# Designing a nanobody against a DUF1492 domain protein

The surface covered by the nanobody is mostly helical, with a small hydrophobic patch amid many charged side chains and a loop at one edge. It belongs to a DUF1492 domain-containing protein from Catenibacterium mitsuokai.

Target sequence: MSRVKEQLENYRFLKERVEYLENRLVNVKAISYSSYGSTGIPKTKQDLILEKDELIKEMDETRRLVYSIKDTKLRCILCYRYLDGMTIEQVADEMNYSAHHVWKMLRDALSELENAHKCT

Starting nanobody: QVQLVESGGGLVQAGGSLRLSCAASGITFTIDGYGWYRQAPGKERELVAGIFTDGGNTYYADSVKGRFTISRDNAKNTVYLQMNSLKPEDTAVYYCAALRFGPGIRTYWGQGTQVTVSS

Here is the predicted structure of the unmutated complex.
């Protein structure tokens, strides 16, 4: 599966994590008791800051990929679907398209992104 | 080499329940999160639930909130998806994925397990 498609599919998941980390970094008490991960080693405040920064970089890269699409309609489809997290039906209502048409445009937009990045 | 093996899929009637399992093996580095994704025929894959390994937040897509529960057994490196009140539109191949944070985000995919919900 392409790296670009994985970036799009993970965007909302990473966004939720960044929001969690921002809240946690404001609340110092939560860091000391809920920092255990799969390794059992407590995470420090610096570990959380580094994680947040890395996730933000990934999210920024994903946004740049979406914004690289020149066709305004295809770009909007990707923004609504992957960055805003709208369902196909919600995108269809927003853009005044059928759900089937949105699905076809989404396929075209994903194909354009994948082809643009195959050579890199 | 990280390997993810899904199990627990099958055929169930609408309103029924299934519990999916994902066993992770070959882990030589920290896994930061797990996700359950699904792909219905002819549609794009979508994230339905996610969990972070440090005991942090969980994520649910709006279409499954209140019906699906993601959970984790830390000791066994196993992730579960409890699926209740199943509907025909939940029919899909369900994939487990592991996320590694660090220089570049990496996603590791399982092979998938079929879930079919009949009306």
């Amino acid at each position: 599966m392409s790296r670009v498609k994985e970036q799009l599919e993970n965007y909302r998941f990473l966004k939720e994590r960044v929001e969690y980390l921002e809240n946690r970094l404001v609340n110092v008490k939560a860091i000391s008791y809920s920092s255990y991960g799969s390794t059992g080693i407590p995470k420090t405040k610096q570990d959380l800051i580094l994680e947040k920064d890395e996730l933000i970089k990934e999210m920024d890269e994903t946004r740049r990929l979406v914004y690289s699409i020149k066709d305004t309609k295809l770009r909007c489809i990707l923004c609504y679907r992957y960055l805003d997290g709208m369902t196909i039906e919600q995108v269809a209502d927003e853009m005044n398209y059928s759900a089937h048409h949105v699905w076809k445009m989404l396929r075209d937009a994903l194909s354009e992104l994948e082809n643009a990045h195959k050579c890199t | 080499q990280v390997q993810l093996v899904e199990s627990g899929g099958g055929l169930v009637q609408a309103g029924g329940s299934l519990r999916l399992s994902c066993a992770a093996s070959g882990i030589t580095f920290t896994i930061d999160g797990y996700g359950w994704y699904r792909q219905a025929p002819g549609k794009e894959r979508e994230l339905v639930a996610g969990i972070f390994t440090d005991g942090g937040n969980t994520y649910y897509a709006d279409s499954v909130k209140g019906r699906f529960t993601i959970s984790r057994d830390n000791a066994k490196n196993t992730v579960y998806l409890q699926m209740n009140s199943l509907k025909p539109e939940d029919t899909a191949v369900y994939y487990c994925a592991a996320l590694r944070f660090g220089p570049g985000i990496r996603t590791y995919w399982g092979q998938g397990t079929q879930v079919t919900v009949s009306s």

Numbering runs sequentially along each chain, without an antibody scheme. All structures and binding effects here come from computation, not experiment.

The nanobody's CDR2 lies over target Phe13, Arg17 and Tyr20, its CDR3 reaches Leu14, Leu55 and Glu58, and its framework meets Glu6, Glu9 and Asn10. Each mutant is built on and compared with the reference, the best design so far, beginning with the starting nanobody. Mutated positions always belong to the binder, and the residues they contact belong to the target.

## 1. I105E + T107R

This pair is predicted to impair binding. In CDR3, Ile105 packs against target Glu58, whereas Glu105 only grazes Arg3, perhaps repelled by its acidic neighbour. Arg107 keeps threonine's hydrogen bond to Asn10 and adds a salt bridge to Glu9, but the pose shifts and framework Tyr37 loses its own bond to Asn10.

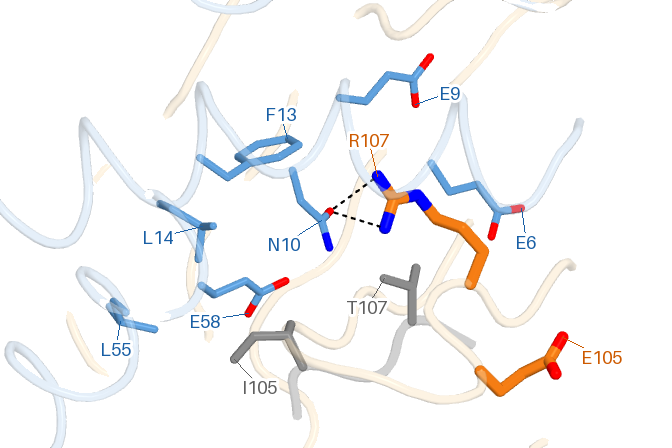
I105E + T107R near target Glu9, Asn10 and Glu58, with old side chains gray, new ones orange and target residues blue. Here and below, any dashes link polar atoms that lie close in one sampled model; a bond that most other predictions lack is treated as absent in the text.

## 2. D32Y + T107K

The mutant is predicted to impair binding severely, and no reliable pose emerges. Asp32 in CDR1 only brushes target Lys43, while Thr107 hydrogen-bonds to Asn10. Both replacements are larger, but their effects cannot be separated.

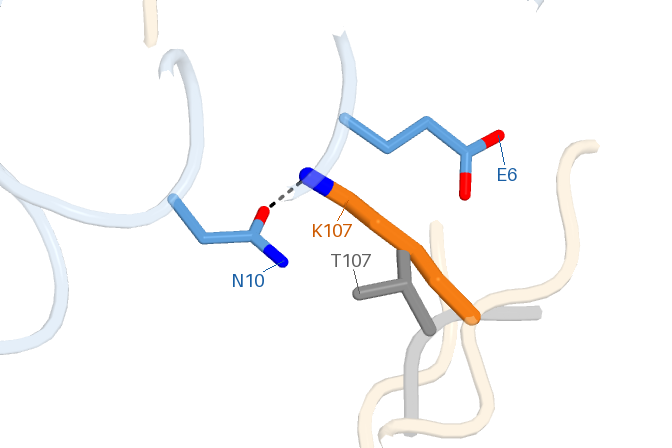
T107K beside target Glu6 and Asn10.

## 3. D32I + F101W + G104D

A large impairment of binding is predicted. Phe101 packs against target Leu14, Glu51 and Leu55; the bulkier tryptophan leaves the leucines and rests on Glu51 and Glu54. Asp104 loses glycine's backbone hydrogen bond to Glu54, and Ile32 makes only glancing contact. Poorer hydrophobic packing is a plausible cause.

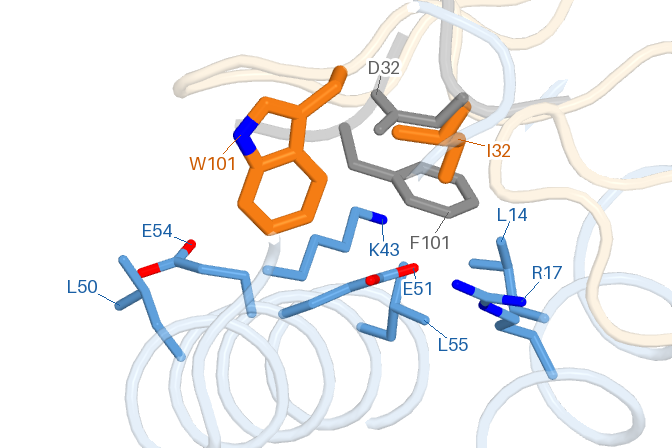
F101W and D32I near target Leu14, Glu51, Glu54 and Leu55.

## 4. T53R + T107R

These mutations are predicted to impair binding sharply, leaving the placement uncertain. Thr53 in CDR2 skims target Tyr36 and Ser38, and Thr107 bonds to Asn10. Long, charged arginines may be hard to accommodate here.

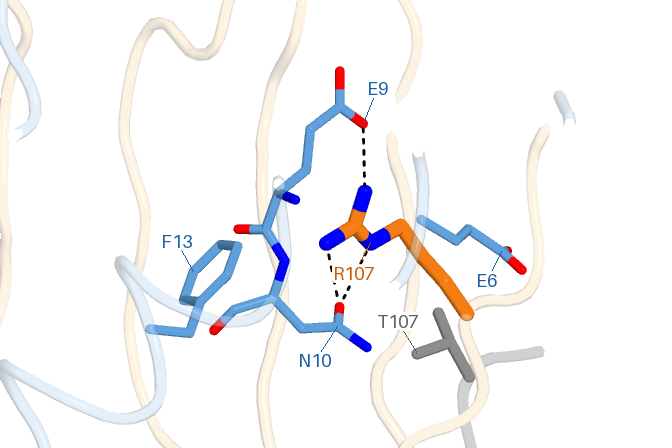
T107R near target Glu6, Glu9 and Asn10.

## 5. Y59F + G102F + P103H

This combination is predicted to improve binding. Phe59 retains tyrosine's packing on target Phe13 and Glu16. Gly102 and Pro103 hardly reach Glu54; now Phe102 packs against Asp47, while His103 finds no lasting partner. The pose shifts, and binder Asp32 gains salt bridges to target Arg17 and Lys43. The added ring may help, though no mutation is tested alone. All three carry forward into the new reference.

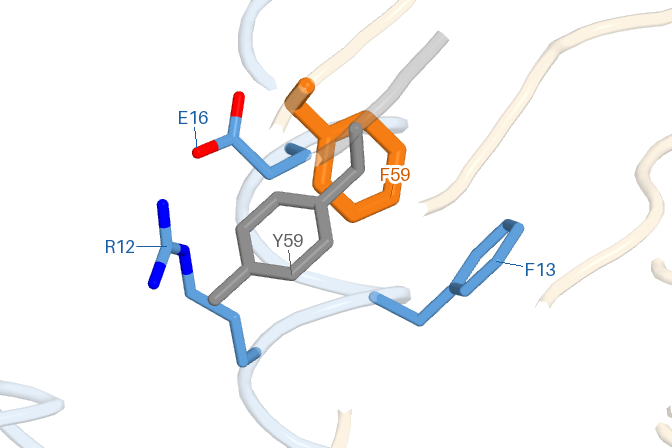
Y59F beside target Arg12, Phe13 and Glu16.

## 6. D32N + F59Y + T107S

Predicted binding is essentially unchanged. Asn32 gives up aspartate's salt bridges but also escapes the like charge of target Glu51. Tyr59 adds packing on Arg12, and Ser107 hydrogen-bonds to Glu6 instead of Asn10. A small hydroxyl side chain seems sufficient at 107. The reference stays.

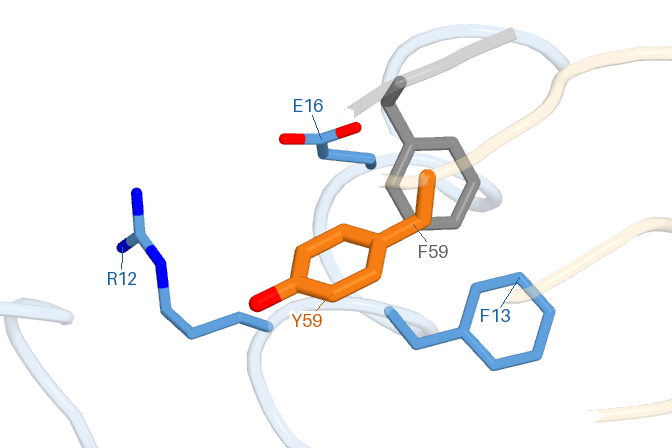
F59Y beside target Arg12, Phe13 and Glu16.

## 7. F59Y + I105Y

Together these are predicted to improve binding. Ile105 packs on target Glu54, Leu55 and Glu58; Tyr105 instead lies against Arg3 and Glu58 and hydrogen-bonds to Asn10. Tyrosine suits such a polar surface because it offers both a flat ring and a hydroxyl. Tyr59 again reaches Arg12. As the pose shifts, binder Asn57 bonds to Arg17 and binder Asp32 loses its salt bridges. This mutant becomes the reference, with tyrosine restored at 59.

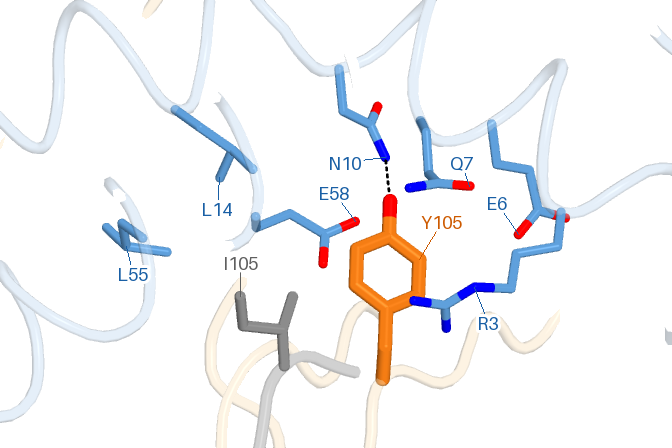
I105Y among target Arg3, Asn10, Leu55 and Glu58.

## 8. G56S + Y59S

The prediction is strongly impaired binding. Ser56 hydrogen-bonds to target Arg17 and packs on Tyr20, which glycine only grazes. Ser59, however, keeps Phe13 while losing Arg12 and Glu16. The missing ring probably costs more than the new bond supplies.

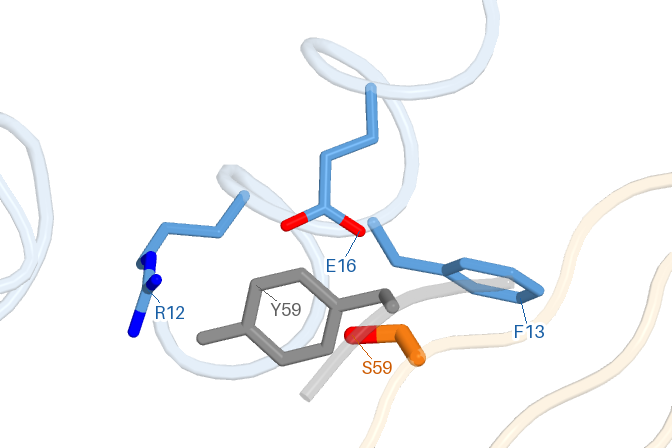
Y59S beside target Arg12, Phe13 and Glu16.

## 9. D54G + F102S + T107R

These changes are predicted to impair binding greatly, with no dependable pose. In the reference, Asp54 forms salt bridges with target Arg17 and Lys43, Phe102 packs on Glu51, Glu54 and Leu55, and Thr107 bonds to Glu6. A charge, a ring and a small hydroxyl group all go at once, so blame cannot be assigned.

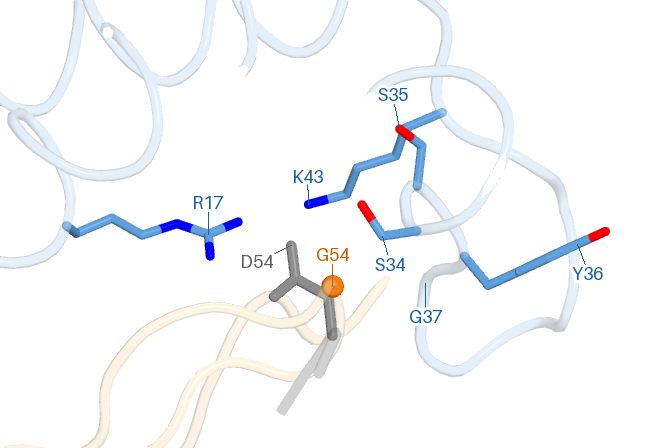
D54G near target Arg17, Tyr36 and Lys43.

## 10. N57I + Y59H + Y105F

Binding is predicted to be much impaired. Ile57 keeps target Tyr20 but loses asparagine's hydrogen bond to Arg17. His59 bonds to Glu16 yet leaves Arg12. Phe105, lacking the hydroxyl, trades Asn10 and Arg3 for Leu14 and Leu55. The extra hydrophobic contact apparently cannot make up for these losses.

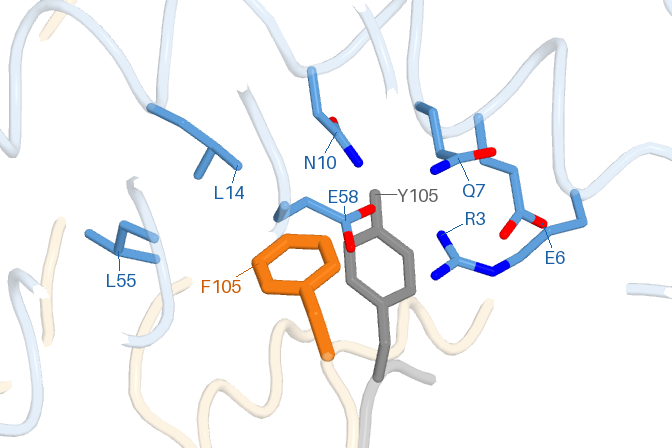
Y105F among target Arg3, Asn10, Leu14 and Leu55.

## 11. G56I + F102K

This mutant is predicted to leave binding about the same. Ile56 packs on target Tyr20, which glycine scarcely reaches. Lys102 loses Leu55 but still lies along Glu51 and Glu54, where a long, positive side chain is chemically reasonable. The reference is kept.

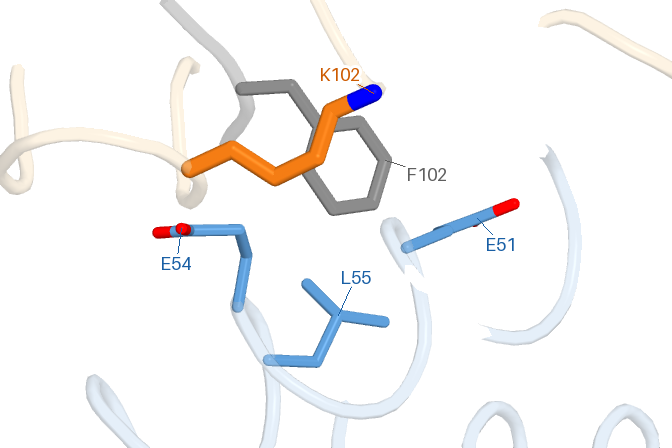
F102K beside target Glu51, Glu54 and Leu55.

## 12. F52S + D54S + L99E

Severely impaired binding is predicted, without a trustworthy pose. Phe52 and Leu99 both cover target Phe13 in the reference, and Asp54 pairs with Arg17 and Lys43. The replacements remove that charge pairing and put polar groups where hydrophobic ones fit, and either could be costly.

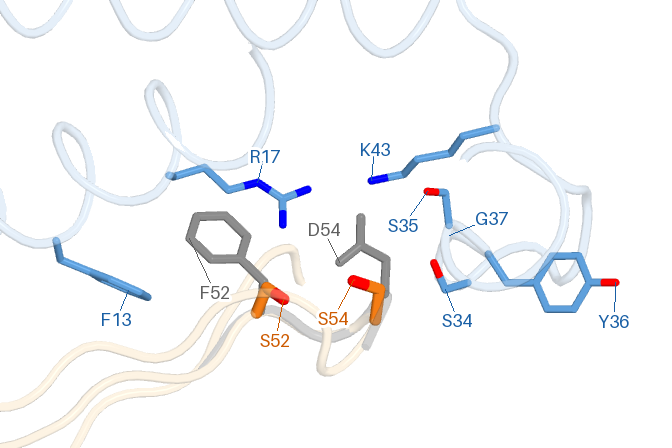
F52S and D54S laid onto the reference pose, near target Phe13, Arg17 and Lys43.

## 13. I31L + F101N + T107I

The three are predicted to impair binding substantially. Phe101 packs on target Phe13 and Leu14, but Asn101 merely brushes Glu51 and Glu54. Ile107 touches Asn10 and cannot keep threonine's hydrogen bond to Glu6, while Leu31 loses a faint contact with Ser38. The pose shifts, with 101 and 107 both seemingly mismatched to their surroundings.

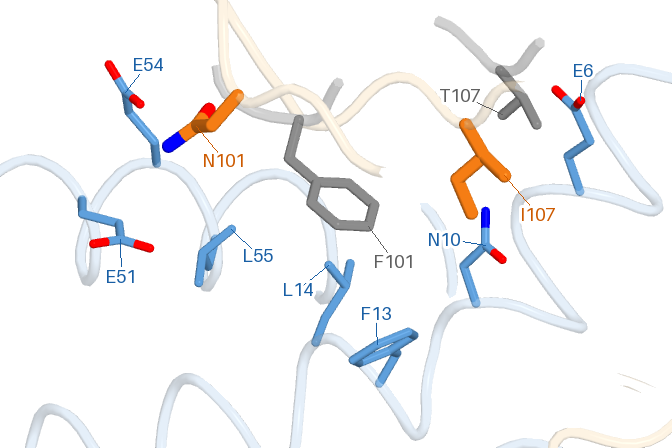
F101N and T107I near target Glu6, Asn10, Phe13 and Leu14.

## 14. T30I + F52L + F101M

Here the model predicts greatly impaired binding and cannot place the nanobody with confidence. Isoleucine lacks the hydroxyl of Thr30, which hydrogen-bonds to target Ser38. Leucine and methionine remain hydrophobic but replace rings that pack on Phe13, so shape may matter as well.

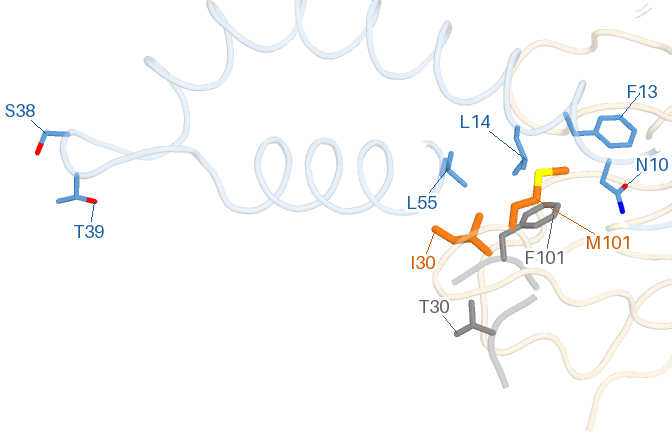
F101M and T30I near target Phe13, Leu14 and Ser38.

## 15. T30I + G50A + D54F

This set is predicted to impair binding heavily, and its pose is unresolved. Isoleucine removes the hydroxyl facing target Ser38, alanine adds bulk where Gly50 skims Phe13, and phenylalanine cannot form the salt bridges of Asp54. Any of these could contribute.

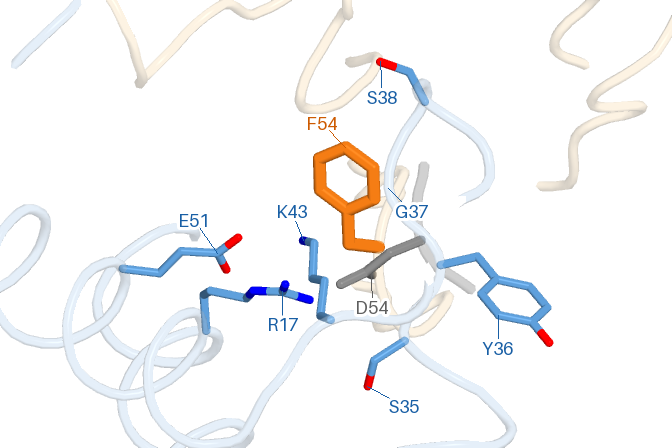
D54F laid onto the reference pose, near target Arg17, Lys43 and Glu51.

## 16. Y59L + F102K

The pair is predicted to impair binding markedly. Leu59 keeps target Phe13 and Glu16 but loses Arg12, and binder Asn57 lets go of Arg17. Lys102 retains only Glu51 from phenylalanine's contacts. Since F102K is tolerated alongside G56I, suspicion falls on losing the ring at 59, although Ile56 may have compensated in that mutant.

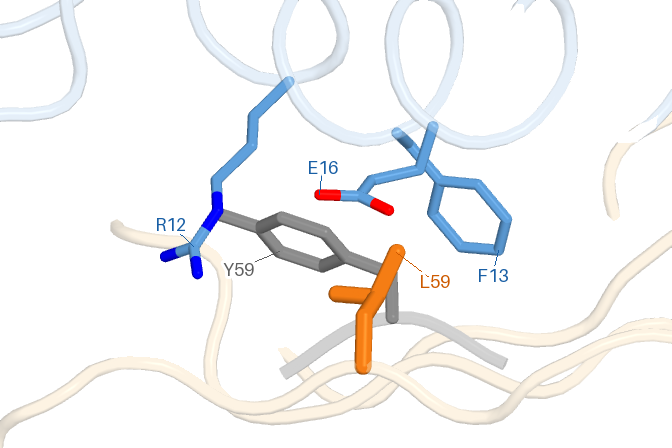
Y59L beside target Arg12, Phe13 and Glu16.

## 17. Y34M + F102V + H103A

A steep loss in predicted binding follows. Val102 has no lasting contact where phenylalanine covers target Glu51, Glu54 and Leu55, and binder Phe101 slips off Phe13. Position 34 still only grazes Phe13, and 103 remains unpaired. Valine is probably too short for this site.

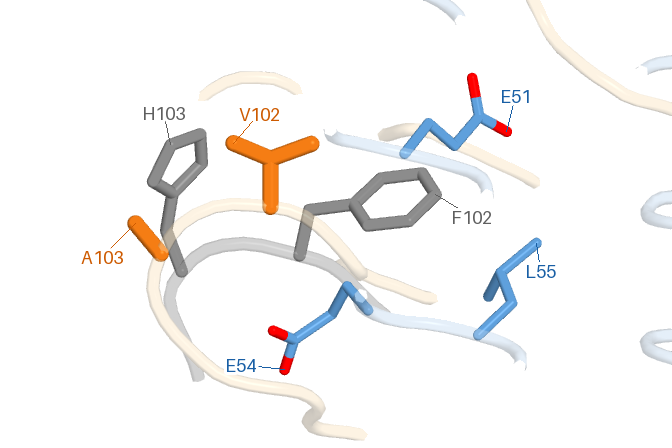
F102V and H103A near target Glu51, Glu54 and Leu55.

## 18. G56I + T107K

These mutations are predicted to impair binding considerably. Ile56 again packs on target Tyr20, and Lys107 replaces threonine's hydrogen bond to Glu6 with a salt bridge. However, the pose shifts, bringing framework Glu44 and Glu46 near target Glu114 and Glu9. G56I is tolerated in mutant 11, so lysine is the likelier cause.

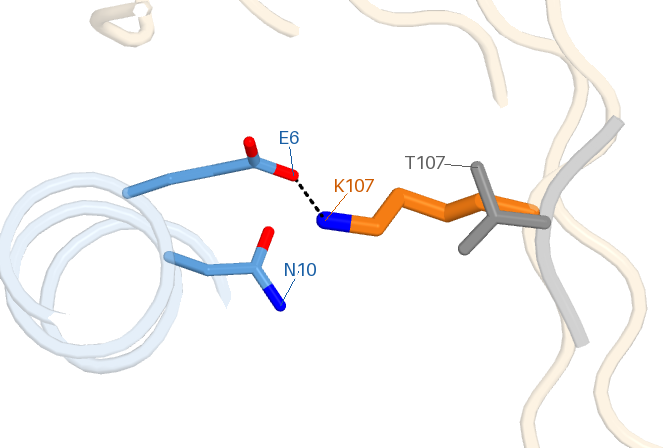
T107K near target Glu6 and Asn10, with the old binder laid onto the new pose.

## 19. T30N + I51L + F101D

The mutant is predicted to impair binding drastically, and no credible pose results. Thr30 bonds to target Ser38, Ile51 hardly touches Phe13, and Phe101 covers Phe13 and Leu14. Placing a charge on that hydrophobic patch is a likely problem, though it is not tested alone.

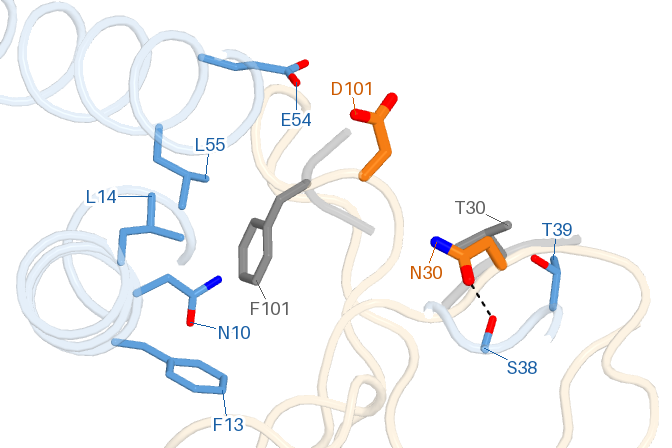
F101D and T30N near target Phe13, Leu14 and Ser38.

## The best design and what the target favors

The best design is mutant 7, which differs from the start by G102F + P103H + I105Y. It is predicted to bind far better, with a confidently modelled interface.

Final nanobody: QVQLVESGGGLVQAGGSLRLSCAASGITFTIDGYGWYRQAPGKERELVAGIFTDGGNTYYADSVKGRFTISRDNAKNTVYLQMNSLKPEDTAVYYCAALRFFHGYRTYWGQGTQVTVSS

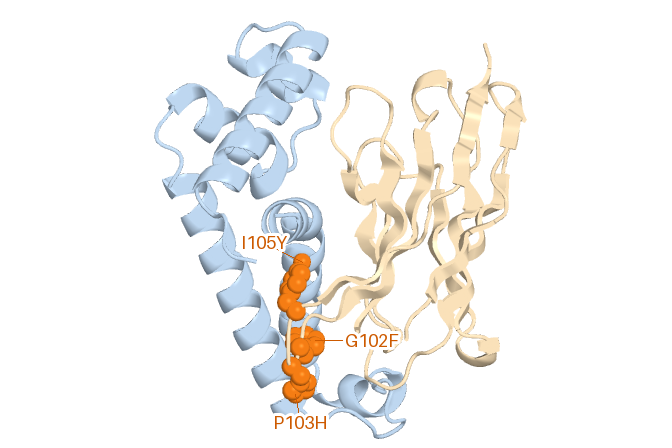
The final complex, with the target pale blue, the binder pale orange and side chains that differ from the start as orange spheres.

Because mutations come in groups, the lessons for single positions are inferences. The predictions favor a hydrophobic cover over target Phe13 and Leu14, made of binder Leu47, Phe52, Leu99 and Phe101, with tyrosine or phenylalanine at 59. They also favor a long side chain at 102 against target Glu51 and Glu54, and tyrosine at 105 to combine packing with a hydrogen bond to Asn10.

Around this core, they favor binder Asp54 between target Arg17 and Lys43, Asn57 at Arg17, Thr30 at Ser38, and threonine or serine at 107 near Glu6. Framework Glu44, Arg45 and Glu46 add salt bridges to target Lys5, Glu9 and Arg81.

The changes to avoid are replacing the rings at 52 and 101, removing the charge at 54, putting a short side chain at 102, and placing lysine or arginine at 107, even where a new salt bridge forms.